# Shaping a minibinder for a nucleotidyl transferase domain

A phenylalanine sits on a helix of our target, a polymerase nucleotidyl transferase domain-containing protein from unclassified Planctomycetota. A 63-residue minibinder is modelled against this helix and the neighboring strands. All structures and outcomes here are computed, not measured, and reflect how a prediction rates each variant's interface.

Target sequence: MPVRSTGSADMQMSAEEHDALSRVAQALRDRFGAKEVILYGSAARGQLDEESDIDLLVVLPRMDWEIQKQIIGVCFEAQLVCGRVFSATCFTTQEMASSPLRSSPLVLAARREGQDL

Starting binder: MKRFKKGESQVVRFSYGGKILRLIVKLNEDDEVEIINEDPNDPSVPEEVKEEIKEIAEEHILS

Here is the predicted structure of the unmutated complex.
Amino acid sequence: MPVRSTGSADMQMSAEEHDALSRVAQALRDRFGAKEVILYGSAARGQLDEESDIDLLVVLPRMDWEIQKQIIGVCFEAQLVCGRVFSATCFTTQEMASSPLRSSPLVLAARREGQDL
Amino acid sequence: MKRFKKGESQVVRFSYGGKILRLIVKLNEDDEVEIINEDPNDPSVPEEVKEEIKEIAEEHILS
Repeated sequence: MPVRSTGSADMQMSAEEHDALSRVAQALRDRFGAKEVILYGSAARGQLDEESDIDLLVVLPRMDWEIQKQIIGVCFEAQLVCGRVFSATCFTTQEMASSPLRSSPLVLAARREGQDL
Repeated sequence: MKRFKKGESQVVRFSYGGKILRLIVKLNEDDEVEIINEDPNDPSVPEEVKEEIKEIAEEHILS
């Protein structure tokens, strides 16, 4: 029986998915210094279905390919645990302060509908 | 735990070069990890990036 909350605060993720999301968010903050970890997309709107991904926008002070690879690994482990795809799109604090990327459709959607974890 | 099984495929999505790329990670019948483009009409993911994603997947799937 899938675990569903009928309360207004829940995003209709299973308990297992909530736990995996919490662990990913904690890892992003603790290991990579993330300043924002924003859940957006259908999960944030409470419209998650079986085919929907867990979409995260991550803002952190530094990014390079080695950091990106580690973040891919963190998301993939969560996916292996709960069976749902986790995707993290990362921006640096400098990019959010001064880059045209801060106005991209993805960032605007995450700012409009997202929930900072 | 829900671990990867033989014949199973899952999507990995990540940003690279300012774009969101998608790869399919598959564990084949010989317990080998294969990396496949999710959408054959998208620009190709560089082979060295695919190899690095394969190594990440191997570390998490094959213990």

Each candidate makes changes to the working design, the best binder so far.

## 1. What do p.Met1Arg, p.Phe14Val and p.Ile61Leu do?

They are predicted to destabilize the complex and are dropped. On the binder's first strand, Phe14 rests against target Ile72, which the smaller valine only grazes. In the binder's helix, Leu61 keeps target Leu80 but loses Phe76, while Arg1 finds no lasting partner. Thinner hydrophobic packing may be the cost.

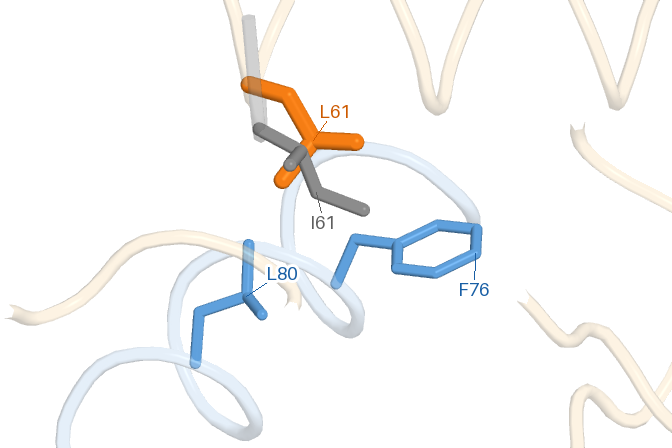
The p.Ile61Leu change beside target Phe76 and Leu80, with the old side chain gray, the new orange and target residues blue. The close-ups each come from a single predicted structure, whose polar contacts are dashed; the description keeps to bonds found in a majority of the models.

## 2. How do p.Phe4Tyr, p.Val11Ile and p.Ser15Leu fare?

They score about level with the start, which stays. Loop residue 4 trades packing against target Phe76 and Leu80 for a hydrogen bond to Gln79. On the first strand, residue 11 loses its backbone hydrogen bond to target Gln79, while Leu15 reaches target Phe91. Gains and losses may cancel.

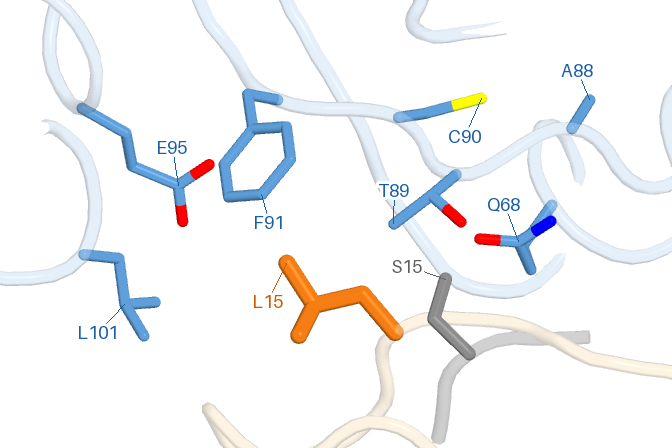
The p.Ser15Leu change among target residues including Gln68, Thr89 and Phe91.

## 3. Does p.Ile20Ser make a difference?

It scores above the start and is carried forward. On the second strand, Ile20 only brushes target Thr89, and serine makes no steady contact. Elsewhere, binder Ile56 gains packing against target Ile72. A small polar residue may suit this fringe position, though its own contacts do not explain the gain.

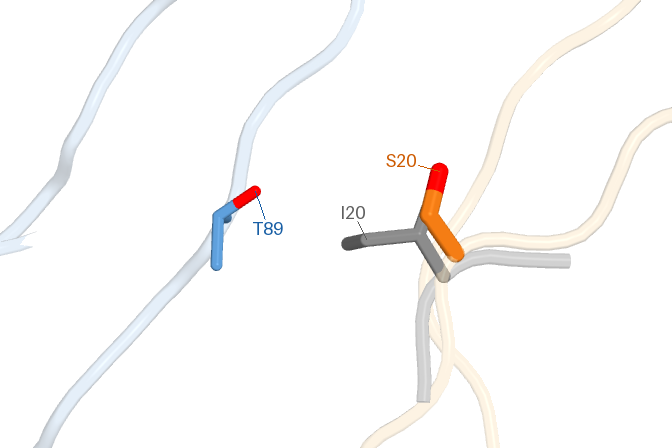
The p.Ile20Ser change near target Thr89.

## 4. What follows from p.Arg13Asn, p.Arg22Lys and p.Ile56Glu?

The candidate scores far below the working design. On the first strand, Arg13 forms salt bridges with target Asp53 and Asp55, whereas neutral asparagine only hydrogen-bonds to target Ser87. In the helix, Glu56 gives up isoleucine's packing against target Lys69 and Ile72. Lys22 holds no contact, and the binder shifts position. Lost charge pairing and lost packing could both contribute.

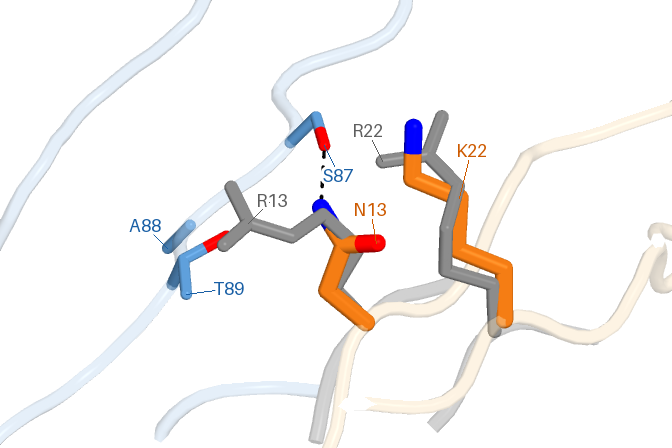
The p.Arg13Asn and p.Arg22Lys changes near target Ser87, Ala88 and Thr89, with the old binder laid onto the new pose.

## 5. What does p.Glu52Asp do?

It is predicted to stabilize the complex and joins the working design. This helix residue keeps its packing and salt bridge with target Lys69, and now hydrogen-bonds to target Trp65 instead of lying against it. Binder Val49 also settles against that tryptophan. The shorter side chain plausibly places the same charge more neatly.

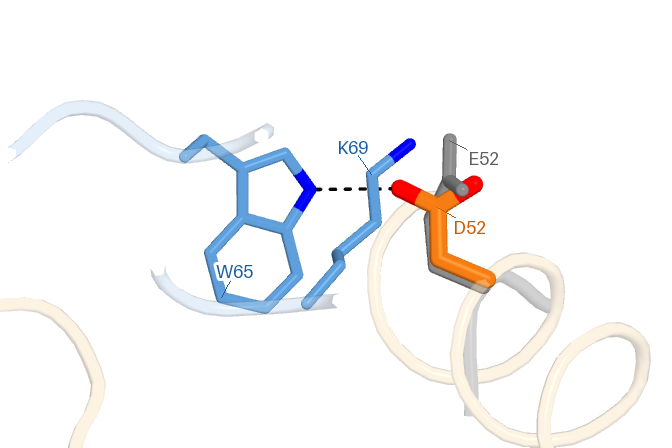
The p.Glu52Asp change with target Trp65 and Lys69.

## 6. Where do p.Lys2Pro, p.Gln10Asn and p.Arg13Lys land?

They score below the working design and are set aside. Asn10 preserves the hydrogen bond to target Gln79. Lys13 still pairs with target Asp53 and Asp55 but no longer packs against Asp53 or Val85, and Pro2 loses a faint touch on target Leu80 and Val81. These modest differences single out no culprit.

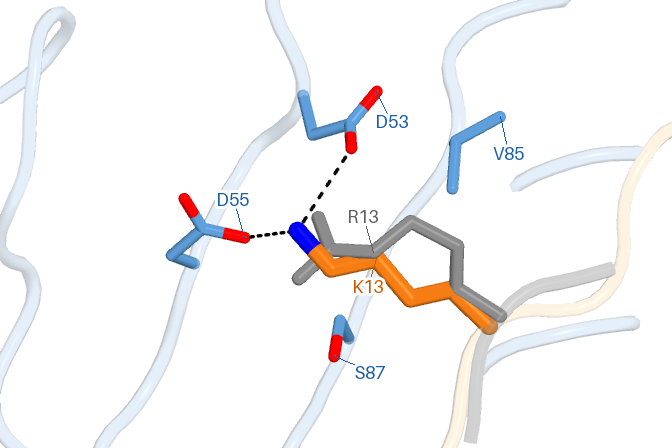
The p.Arg13Lys change with target Asp53, Asp55, Val85 and Ser87.

## 7. How does the complex respond to p.Ala57Val?

The change is predicted to destabilize it, so alanine stays. Either side chain at this helix position touches target Phe76, but with valine present, binder Ile61 loses its contact with that ring. The branched side chain may crowd a spot where alanine lets its neighbors fit closely.

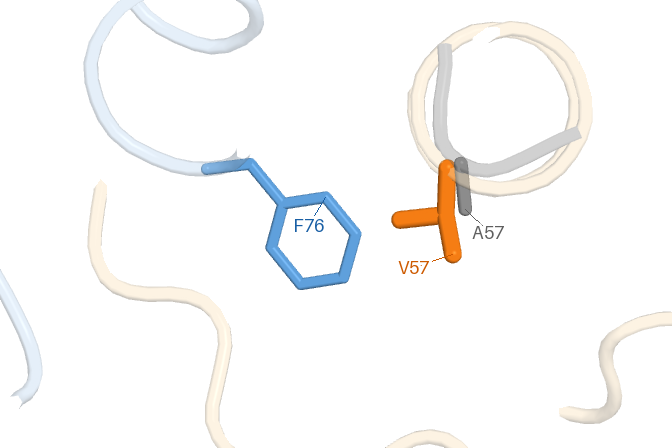
The p.Ala57Val change against target Phe76.

## 8. What about p.Phe4Ser, p.Val12Tyr and p.Asp52Trp?

This candidate scores far below the working design. The binder cannot be placed reliably, so only the old contacts offer clues. Phe4 and Val12 both meet target Phe76, while Asp52 engages target Trp65 and Lys69. Serine removes a hydrophobic ring, tyrosine adds bulk and tryptophan removes a charge, any of which could matter.

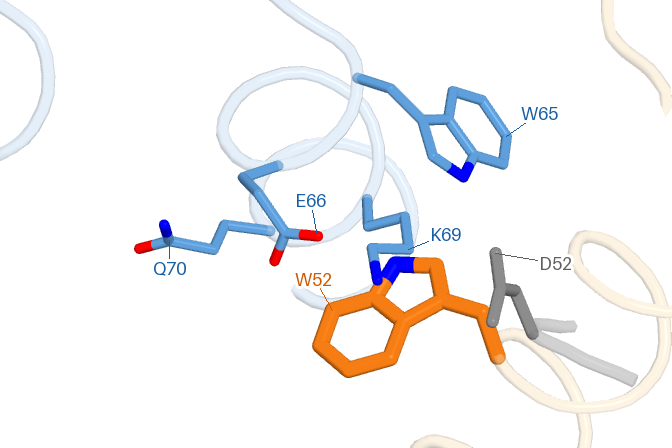
The p.Asp52Trp change laid onto the earlier pose, near target Trp65, Glu66, Lys69 and Gln70.

## 9. What comes of p.Met1Lys, p.Val49Trp and p.His60Tyr?

Together they are predicted to destabilize the complex, and none is kept. In the helix, Trp49 meets target Trp65 as valine does. Tyr60 spreads across target Gly73, Phe76, Glu77 and Leu80 but lacks histidine's hydrogen bond to Glu77. Lys1 has no regular partner, and binder Ile56 loses target Ile72. Larger rings may disturb the surrounding fit.

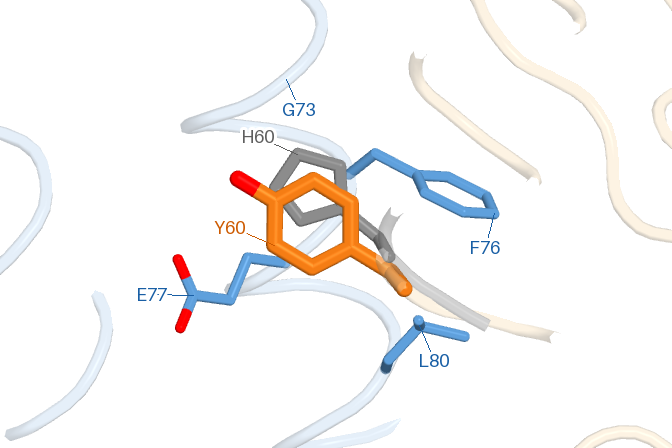
The p.His60Tyr change with target Gly73, Phe76, Glu77 and Leu80.

## 10. How do p.Phe4Met, p.Val45Ala and p.His60Ile compare?

They roughly tie with the working design, which stands. Met4 keeps target Leu80 but not Phe76, and loop residue 45 stays off the interface. Ile60 covers target Gly73 and Phe76 and replaces the hydrogen bond to Glu77 with packing, suggesting that this bond is dispensable.

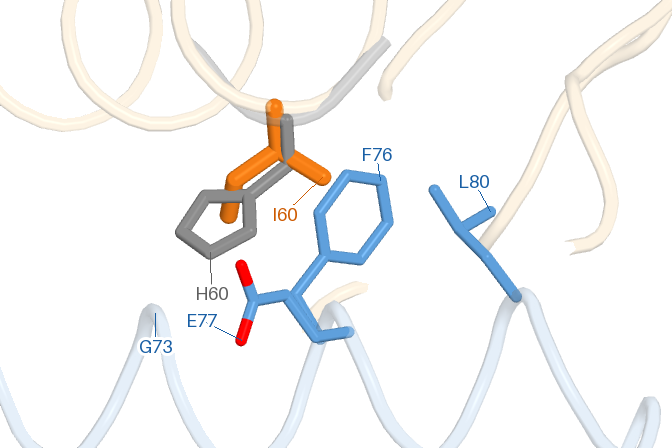
The p.His60Ile change with target Gly73, Phe76, Glu77 and Leu80.

## 11. What happens with p.Val11Leu, p.Val12Ala and p.Ala57Tyr?

They are predicted to destabilize the complex severely, leaving no trustworthy arrangement to inspect. In the working design, Val11's backbone bonds to target Gln79, while Val12 and Ala57 touch target Phe76. Since even valine is disfavored at 57, tyrosine may well overfill the space, though the strand changes could share the blame.

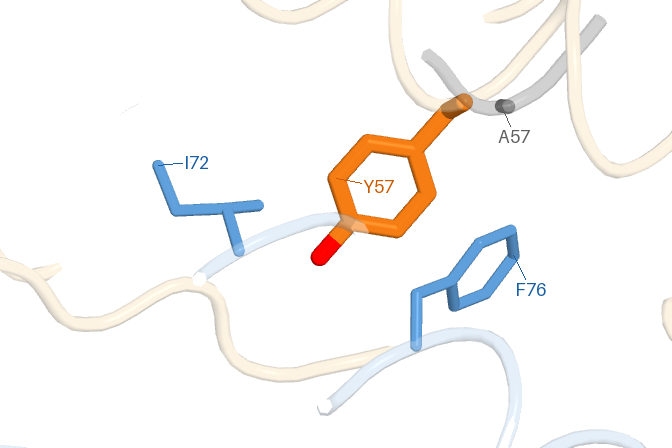
The p.Ala57Tyr change near target Ile72 and Phe76.

## 12. What does p.Phe4Gln do alone?

It scores below the working design and is dropped. Glutamine lets go of target Phe76 and Leu80, and binder Arg3 also slips off Leu80. Binder Gln10 picks up those target residues, apparently without compensating. Position 4 seems to prefer some nonpolar bulk, which tyrosine and methionine retain.

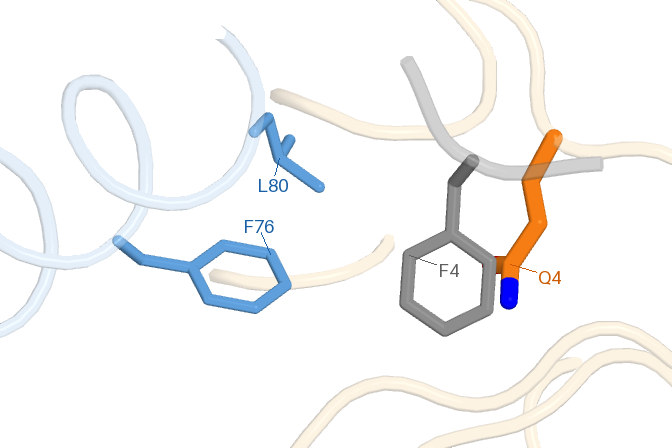
The p.Phe4Gln change beside target Phe76 and Leu80.

## 13. How does p.Arg22Tyr fare?

It is predicted to destabilize the complex, so arginine remains. From the second strand, Arg22 only skims target Asp53, and tyrosine makes no persistent contact. The contacts explain little, although a positive charge near this acidic patch may help.

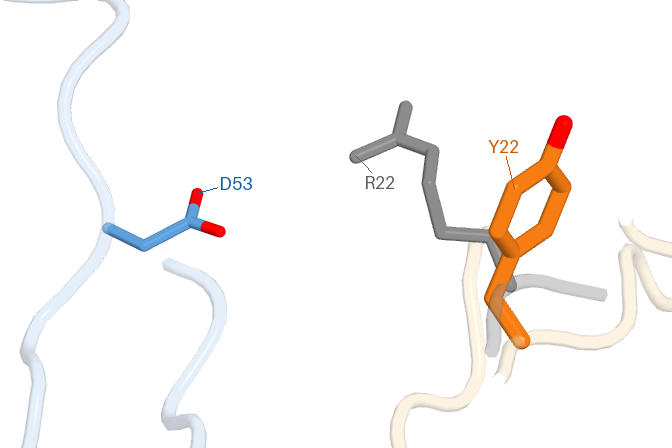
The p.Arg22Tyr change near target Asp53.

## 14. Where do p.Phe4Met, p.Arg13Lys and p.Leu21Ile lead?

The candidate scores above the working design, and all three changes are kept. Met4 holds target Leu80 while releasing Phe76. Lys13 retains the salt bridges to target Asp53 and Asp55 and the packing against Val85 and Ser87. Second-strand residue 21 has no steady target contact before or after.

Isoleucine generally suits strands and might support the fold. However, none of these changes is tested alone, and the contacts leave the gain unexplained.

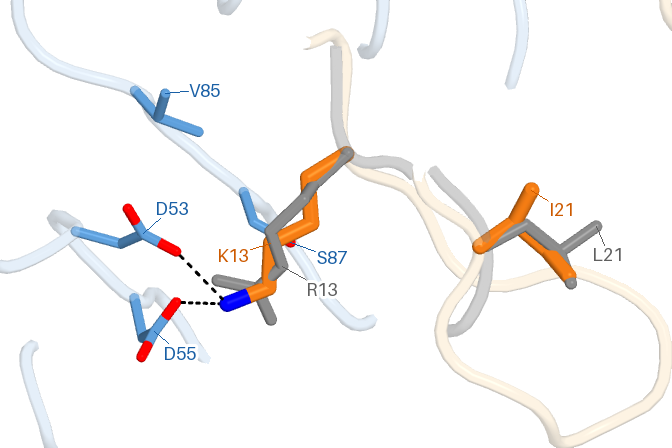
The p.Arg13Lys and p.Leu21Ile changes with target Asp53, Asp55, Val85 and Ser87.

## 15. What results from p.Arg3Met, p.Phe14Gly and p.Val49Ala?

They score far below the new working design. Loop residue 3 loses its salt bridge to target Glu77 and its packing against Leu80. Gly14 has no side chain to cover target Ile72, although Ala49 still reaches target Trp65. The binder shifts, and its Lys13 parts from target Asp55. Flexible glycine may also loosen the first strand.

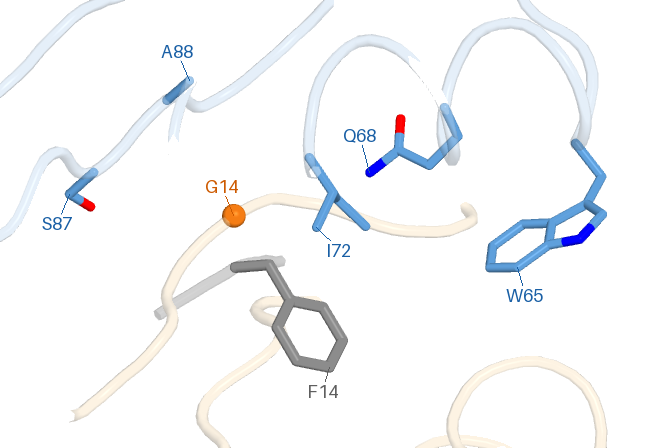
The p.Phe14Gly change among target Trp65, Gln68, Ile72, Ser87 and Ala88.

## 16. What does p.His60Ile do by itself?

It leaves predicted stability about unchanged, so histidine stays. Isoleucine again covers target Gly73, Phe76 and Glu77 without the hydrogen bond. Binder Gln10 and Val25 gain contact with target Phe76, perhaps offsetting losses such as the salt bridge between binder Arg3 and target Glu77.

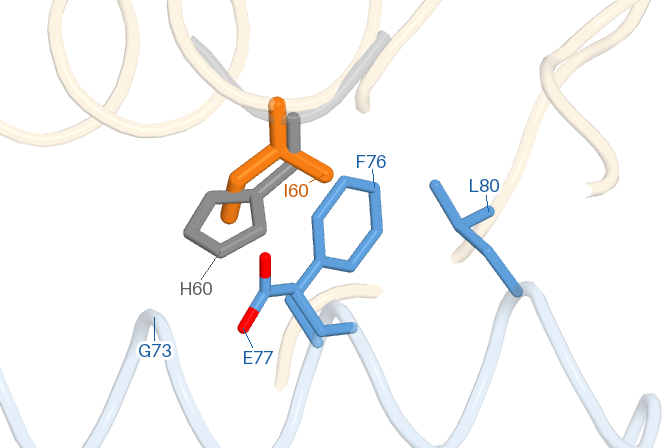
The p.His60Ile change against target Gly73, Phe76, Glu77 and Leu80.

## What does this target want from a binder?

The best design is candidate 14, which scores far above the start and has a confidently predicted interface. It carries p.Phe4Met, p.Arg13Lys, p.Ile20Ser, p.Leu21Ile and p.Glu52Asp.

Final binder: MKRMKKGESQVVKFSYGGKSIRLIVKLNEDDEVEIINEDPNDPSVPEEVKEDIKEIAEEHILS

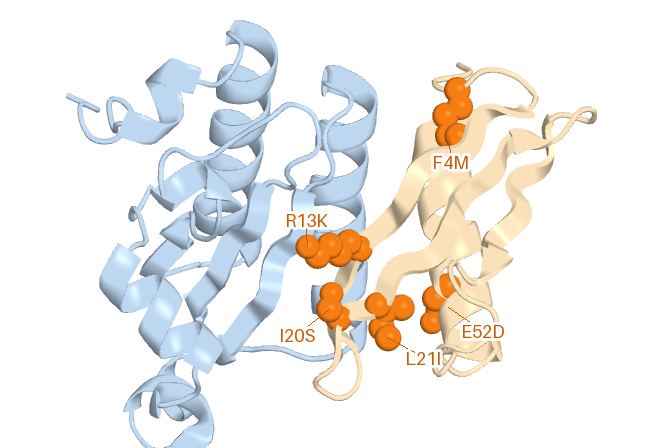
The final complex, with the target pale blue, the binder pale orange and side chains that differ from the start as orange spheres.

The predictions favor close hydrophobic cover along the target helix. Binder Tyr16 and Val49 meet target Trp65; binder Phe14, Ile53 and Ile56 cover target Ile72; and binder Ala57, His60 and Ile61 surround target Phe76. Position 57 does best small, 60 accepts histidine or isoleucine, and 4 suits methionine or phenylalanine against target Leu80.

Around that core, they favor complementary charges: lysine or arginine at 13 for target Asp53 and Asp55, arginine at 22 for target Asp53, and aspartate at 52 for target Lys69 and Trp65. Binder Gln10 and the Val11 backbone add hydrogen bonds to target Gln79, and serine is preferred to isoleucine at 20.

They disfavor extra bulk at 57, glutamine at 4 and tyrosine at 22. With less certainty, because the changes come in groups, they also argue against shrinking Phe14, putting a charge at 56 or removing one from 13 or 52.